Editing a minibinder against Entamoeba proteasome assembly chaperone 3

The target is proteasome assembly chaperone 3 from Entamoeba, possibly a single domain of it. Its site is a surface of strands and adjoining loops that mixes hydrophobic, polar and charged side chains.

Target sequence: MEVKYQQIKHLNKKYLIQMIILEKEIIVVIQYKNSNELNGLSLSQKTVEQLPSTTQLYGDVLDSESQSLSQLFSMKLKKRVTVSCNVTFDMFDDSKAFVSSQILQFLS

Starting binder, 70 residues: SYLRELIRYLRELIRIGKRDLAKAEEKKREAEEAGDKEDAEYYDDMVDILQNQIPISKVLLAAVEKAAAS

In silico complex, binder last:
């Protein structure tokens, strides 16, 4: 088990990232500094088909950030990935794309 | 059996998280006393991550245990 801690600064926001690297899977936790919110938790894994299989383990049915990031990371890393995304990305800026690309770079 | 392995990893993660939190708090204090503002901020961020990771891991563990029991 390897645990990595990173911070990402973008557009005057600080994101705290925890990455837990296991033999067959990765867990990613994304949060704001000084926040104790737990918005969601979703797991995605490879299938024989093009899209990964996704299971929501915790959170409101409308919480999509954990779900979408788990799908993205699972496809890019070709691994089983569980994500707890406890931030809300603004759909009118590039924060989600920036933060997700930085996380993928740290995991490469 | 996959869910049982995840349960074991999460229990170990909680235990290691508590240990690493104590280390990060010690490192933060040492950096503050040395006047190293950059290290103090780094370890303060680690303390914040670990303080939230432990309860998040507990919620995840409970969810996985429920899924394994069905």

Every structure and outcome here is computed, and nothing is measured. The binder meets the target with two helices. Each step edits the parent, meaning the best design so far.

Step 1. Asp44Gln + Ile56Glu leaves the predicted hold on the target looser than the parent's. In the parent's second helix, Asp44 forms a salt bridge with target Lys33, and Ile56 rests against target Leu38. The variant cannot be placed reliably. Losing the charge pair or putting a carboxylate beside a leucine could each be responsible, and neither edit is kept.

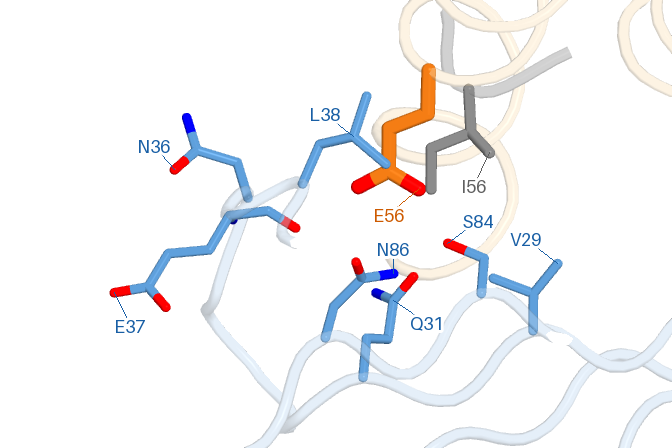
Ile56Glu near target Gln31, Asn36 and Leu38, with the old side chain gray, the new one orange and target residues blue. Here and below, any dashes link polar atoms that lie close in one sampled model; the text counts only contacts that most of the models share.

Step 2. Against the parent, Asp45Ala + Asp48Ile loses on predicted affinity. Binder Asp45 pairs with target Lys14 and Lys33, while Asp48 pairs with Lys33 and hydrogen bonds to the backbone of target Asn34. Nonpolar replacements can do neither, which may be why no dependable binding mode emerges. Both aspartates stay.

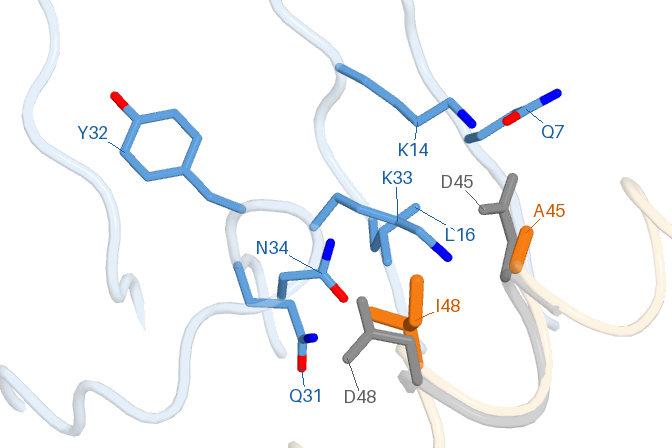
Asp45Ala + Asp48Ile laid onto the parent's pose, near target Lys14, Leu16, Lys33 and Asn34.

Step 3. Against the target, Asn52Gln is predicted to perform far better than the parent. Binder Asn52 hydrogen bonds to the backbone of target Ser35. Glutamine, one methylene longer, bonds to the backbone of Asn34 instead, lies against target Leu16, Lys33 and Asn34, and uses its own backbone to bond with target Gln31.

The effects reach the first helix, where Tyr2 gains target Leu57 and Thr82, and Tyr9 gains target Ile27. Binder Glu41 and Asp44 lose their salt bridges. The whole binder seems to settle into a better fit, and this variant becomes the parent.

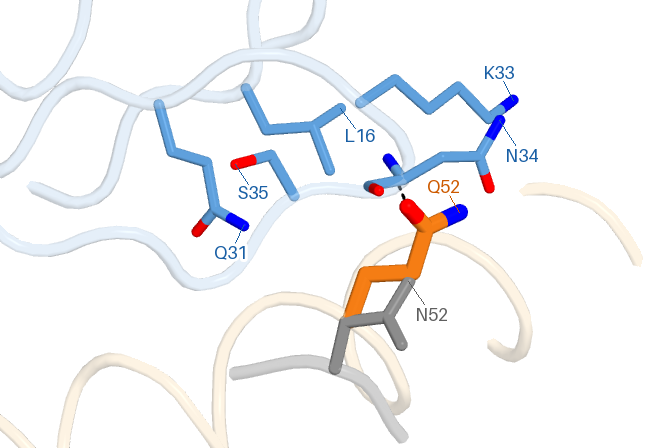
Asn52Gln with the old binder laid onto the new pose, near target Leu16, Gln31, Asn34 and Ser35.

Step 4. Gln53Met + Ile56Lys versus the parent: about equivalent in predicted binding. Met53 gives up hydrogen bonds to target Ile17 and Gln18 but adds contact with target Tyr5. Lys56 bonds to target Asn36 and the backbone of Tyr32, Lys33 and Ser35, while binder Gln52 loses its hydrogen bonds. Gains and losses plausibly cancel, and the parent stands.

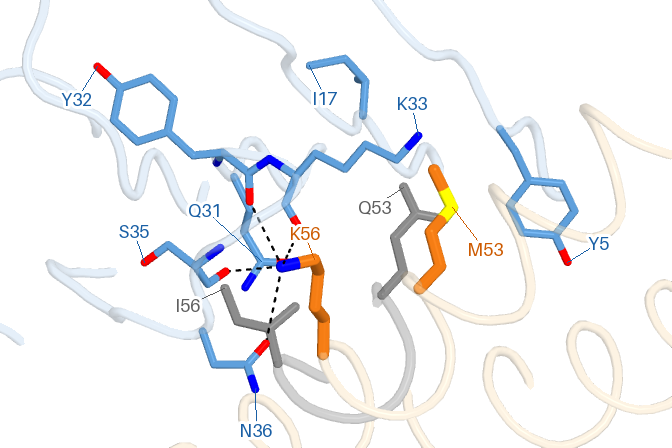
Gln53Met + Ile56Lys among target Tyr5, Ile17, Tyr32, Lys33, Ser35 and Asn36.

Step 5. The effect of Gly17Ile + Ser57Leu on modelled target engagement is a large reduction. Binder position 17, in the first helix, only grazes the target before and after. Binder Ser57 hydrogen bonds to target Gln18, whereas leucine can only lean on it. Covering that amide without offering a partner is a likely cost, though the edits are not separated. Both are dropped.

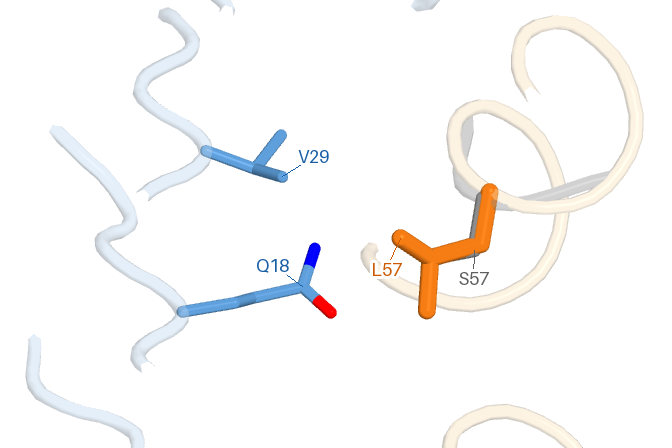
Ser57Leu beside target Gln18 and Val29.

Step 6. Under evaluation is Asp39Ala + Ser57Glu, and the result is a far looser predicted binder than the parent. Binder Asp39 has no steady target contact, so suspicion falls on replacing the small serine at target Gln18 with a long, charged side chain. The variant's placement is too uncertain to confirm this, and the parent is retained.

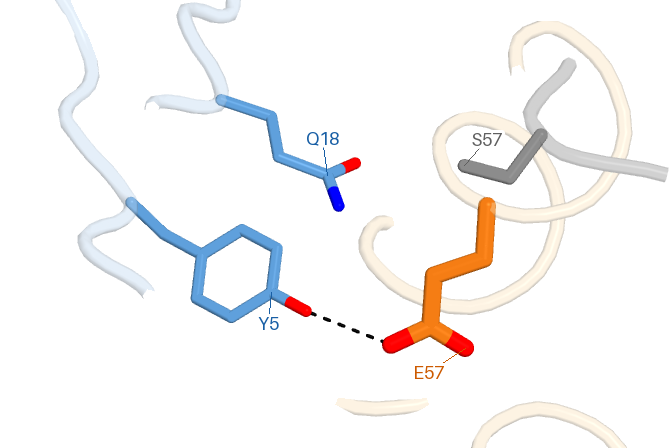
Ser57Glu beside target Tyr5 and Gln18.

Step 7. Ile49Met + Ile56Leu leaves the predicted hold tighter than the parent's. Met49 keeps target Gln7 and Leu16 and also reaches Tyr5. Leu56 stays on target Gln31 and Asn36, trades Asn86 for Leu38, and bonds to Asn36 through its backbone. Nearby, binder Asp45 gains a hydrogen bond to Gln7 and a salt bridge with target Lys14. Both edits remove branching next to the backbone, which may suit the helix and let these side chains fit more closely. They carry forward together as the new parent.

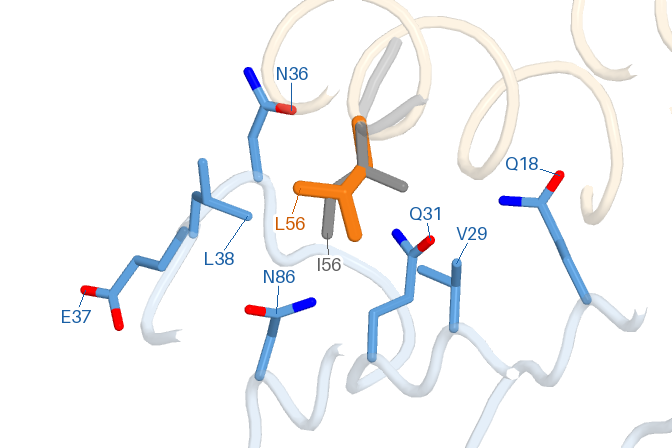
Ile56Leu among target Gln31, Asn36, Leu38 and Asn86.

Step 8. Against this parent, Gln52Val + Leu56Ala loses heavily on predicted affinity. Valine has no amide to offer the backbone of target Asn34, and alanine is probably too short to span target Gln31, Asn36 and Leu38. No convincing complex forms in the model, consistent with a weakened grip on this loop. The pair is discarded.

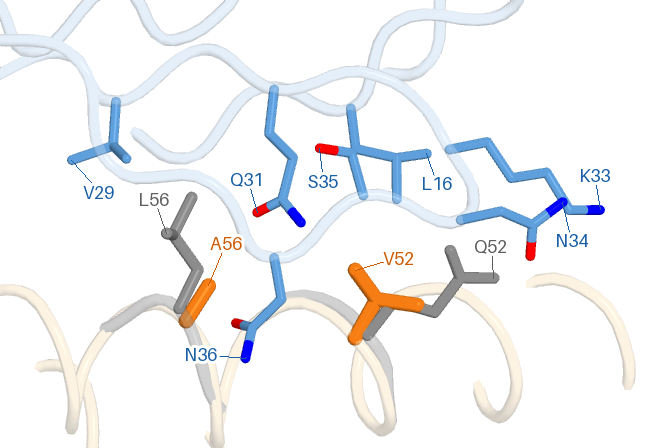
Gln52Val + Leu56Ala laid onto the parent's pose, near target Leu16, Gln31, Asn34 and Asn36.

Step 9. The reversion Gln52Asn is predicted to perform far worse against the target than the parent. Asparagine keeps the same contacts with target Leu16, Gln31 and Asn34, so these do not explain the drop. Elsewhere, binder Leu6 leaves target Ile27, and the backbone of binder Gln53 loses its bond to target Gln18. Perhaps the shorter side chain reaches the loop only by shifting the binder. Gln52 stays.

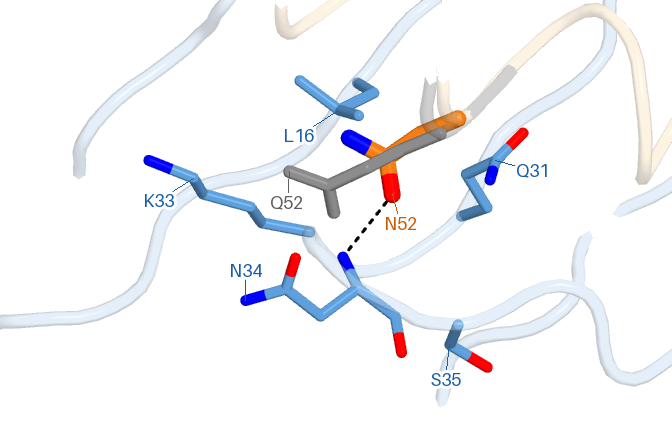
Gln52Asn beside target Leu16, Gln31 and Asn34.

Step 10. Leu50Glu versus the parent: far worse in predicted binding. Binder Leu50 sits against the ring of target Tyr5, and with glutamate there the binder finds no trustworthy position. A carboxylate is costly to take out of water and is probably a poor cover for an aromatic surface. Leucine is kept.

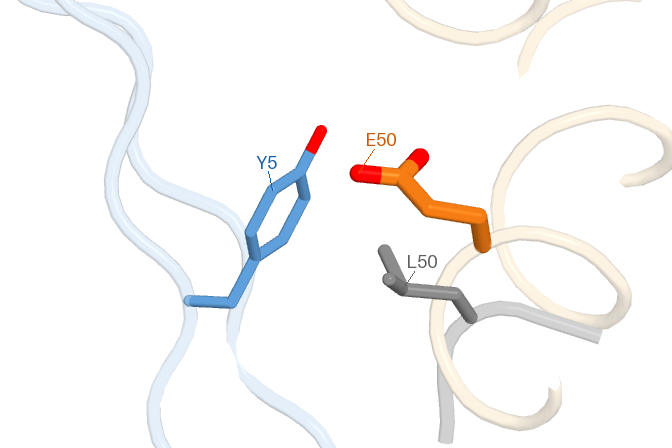
Leu50Glu beside target Tyr5.

Step 11. With Met49Leu, modelled target engagement is reduced relative to the parent. Leucine still meets target Tyr5 and Leu16 but misses Gln7, and binder Asp45 loses its links to target Gln7 and Lys14. Methionine's reach and flexibility appear to matter beyond its hydrophobicity, and Met49 remains.

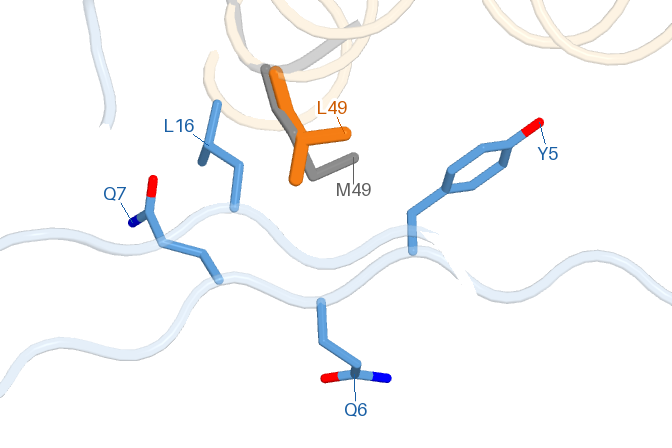
Met49Leu among target Tyr5, Gln7 and Leu16.

Step 12. The edits here are Pro55Ile + Leu60Arg, and the resulting binder is predicted to be far looser than the parent. Binder Pro55 only brushes target Asn36, while Leu60 nestles against target Leu38 and Leu41. Arginine would bring charge to that hydrophobic patch, and removing proline could change the helix's shape. The variant has no reliable pose to distinguish these causes and is set aside.

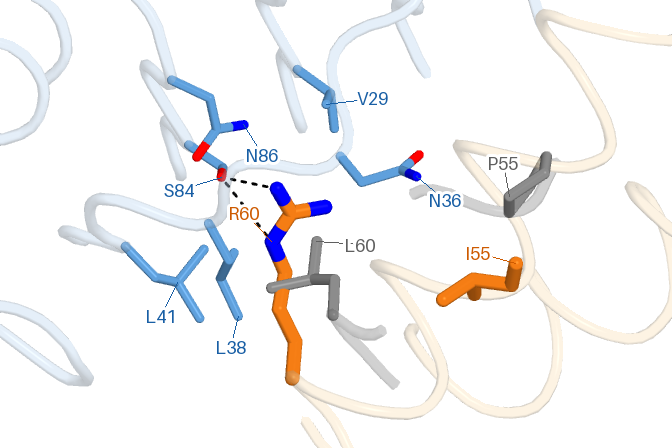
Pro55Ile + Leu60Arg near target Asn36, Leu38 and Leu41.

Step 13. Tyr9Arg leaves the predicted hold about as it was. In the first helix, arginine lies on target Leu22 and Ile27 just as tyrosine does. Its aliphatic stem can apparently stand in for the ring, perhaps with the charged tip in water. The parent keeps Tyr9.

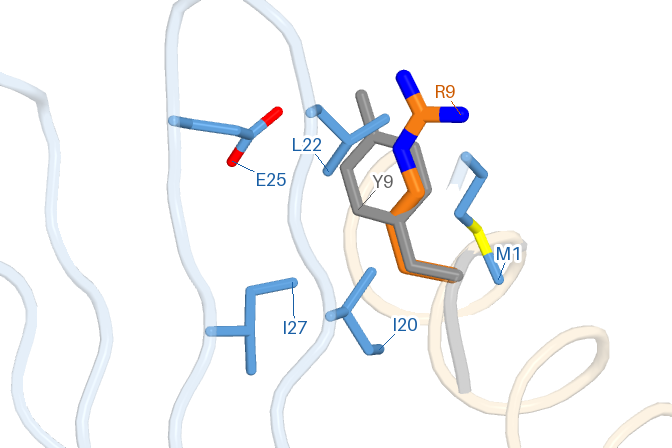
Tyr9Arg near target Leu22, Glu25 and Ile27.

Step 14. Against the parent, Ala63Phe loses by a wide margin on predicted affinity. Binder Ala63 touches target Tyr58, and phenylalanine adds target Leu38. Farther off, binder Tyr9 gains contact with target Glu25, but Tyr2 loses its hydrogen bond to that residue and Asp45 loses its salt bridge with target Lys14. The bulky ring may nudge the binder out of its seat. Alanine stays.

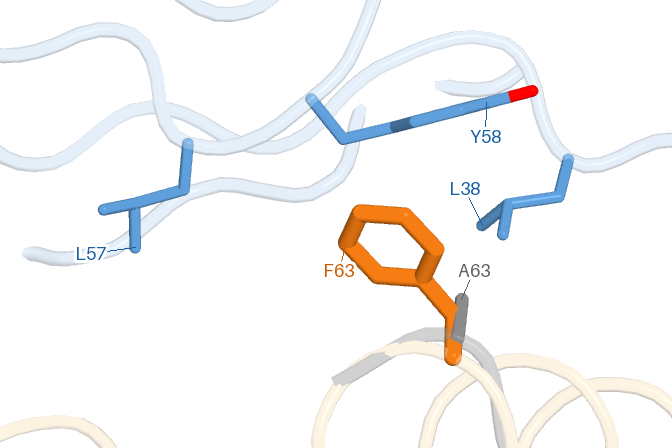
Ala63Phe beside target Leu38, Leu57 and Tyr58.

Step 15. Against the target, Gln52Val + Gln53Asn is expected to perform far worse than the parent. The two glutamines hydrogen bond to the target backbone, at Asn34 and Ile17 respectively, and both touch target Leu16. One edit removes an amide and the other shortens its reach, which may be why the model cannot settle on a complex. Neither is adopted.

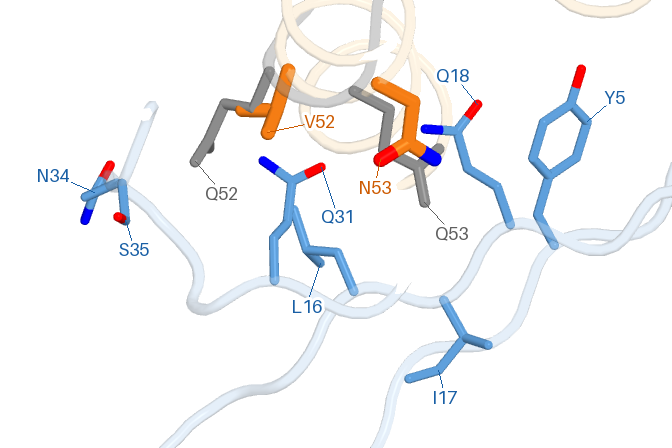
Gln52Val + Gln53Asn laid onto the parent's pose, near target Leu16, Ile17, Gln18 and Asn34.

Step 16. Glu5Lys versus the parent: roughly equivalent in predicted binding. Binder Glu5 lies near the like charge of target Glu25. Lysine turns this into a salt bridge, and binder Tyr9 also gains contact with Glu25, but the new positive charge sits near target Arg80. One repulsion seems to replace another, and the parent is unchanged.

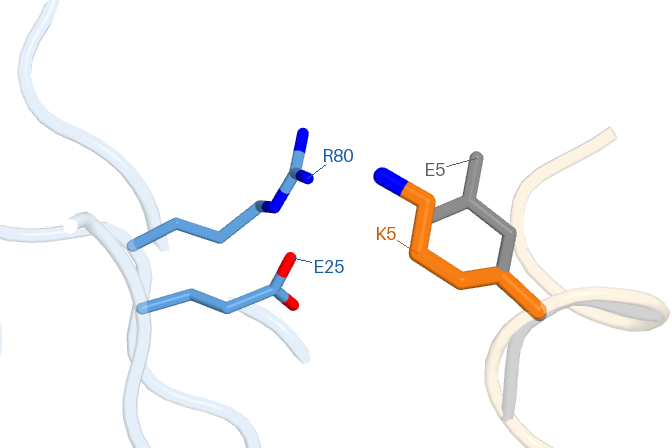
Glu5Lys near target Glu25 and Arg80.

Step 17. With Gln53Glu, modelled target engagement is greatly reduced relative to the parent. Binder Gln53 lies over target Leu16 and Gln18 and hydrogen bonds to the backbone of Ile17. Glutamate has nearly the same shape, yet the variant cannot be positioned with any certainty. Since methionine is tolerated here alongside Ile56Lys, burying a charge seems a likelier cause than losing a hydrogen bond donor alone. Gln53 stays.

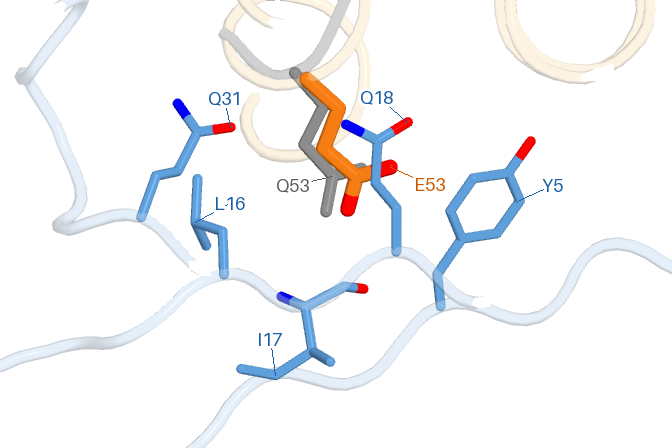
Gln53Glu laid onto the parent's pose, near target Leu16, Ile17 and Gln18.

The best design overall is the one from step 7, carrying Ile49Met + Asn52Gln + Ile56Leu. It is predicted to bind far better than the start, and its interface is modelled with confidence.

Final sequence: SYLRELIRYLRELIRIGKRDLAKAEEKKREAEEAGDKEDAEYYDDMVDMLQQQIPLSKVLLAAVEKAAAS

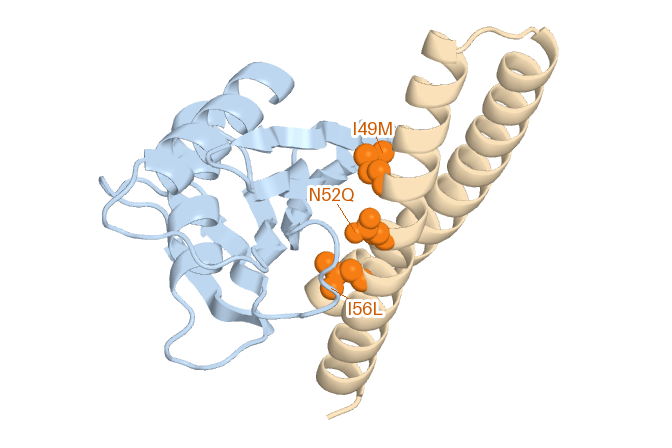
The final complex, with the target pale blue, the binder pale orange and the side chains changed by Ile49Met + Asn52Gln + Ile56Leu as orange spheres.

The predictions favor a binder whose second helix lays neutral polar and hydrophobic side chains across the target's strands and the loop from Lys33 to Leu38. The clearest preference is glutamine at binder position 52, where the shorter asparagine does far worse in both backgrounds tried. Position 53 suits a long, uncharged side chain over target Leu16 and Gln18, and position 57 appears to suit a small hydroxyl. Around these, the favored binder residues are methionine at 49 and leucine at 50 against target Tyr5, leucines at 56 and 60 around target Leu38, and a small residue at 63. Binder Asp45 and Asp48 complement target Lys14 and Lys33. The evidence for positions 45, 48, 56, 57 and 60 comes only from paired edits.

In the first helix, Tyr2, Leu6 and Leu13 supply further contacts but are untested, while positions 5 and 9 accept a positive charge with no predicted gain. The predictions argue against acids at 50 or 53, shorter side chains at 49 or 52, and a bulky ring at 63. Less directly, they also disfavor glutamate at 56, larger residues at 57, arginine at 60, and removing the aspartates that face the target's lysines.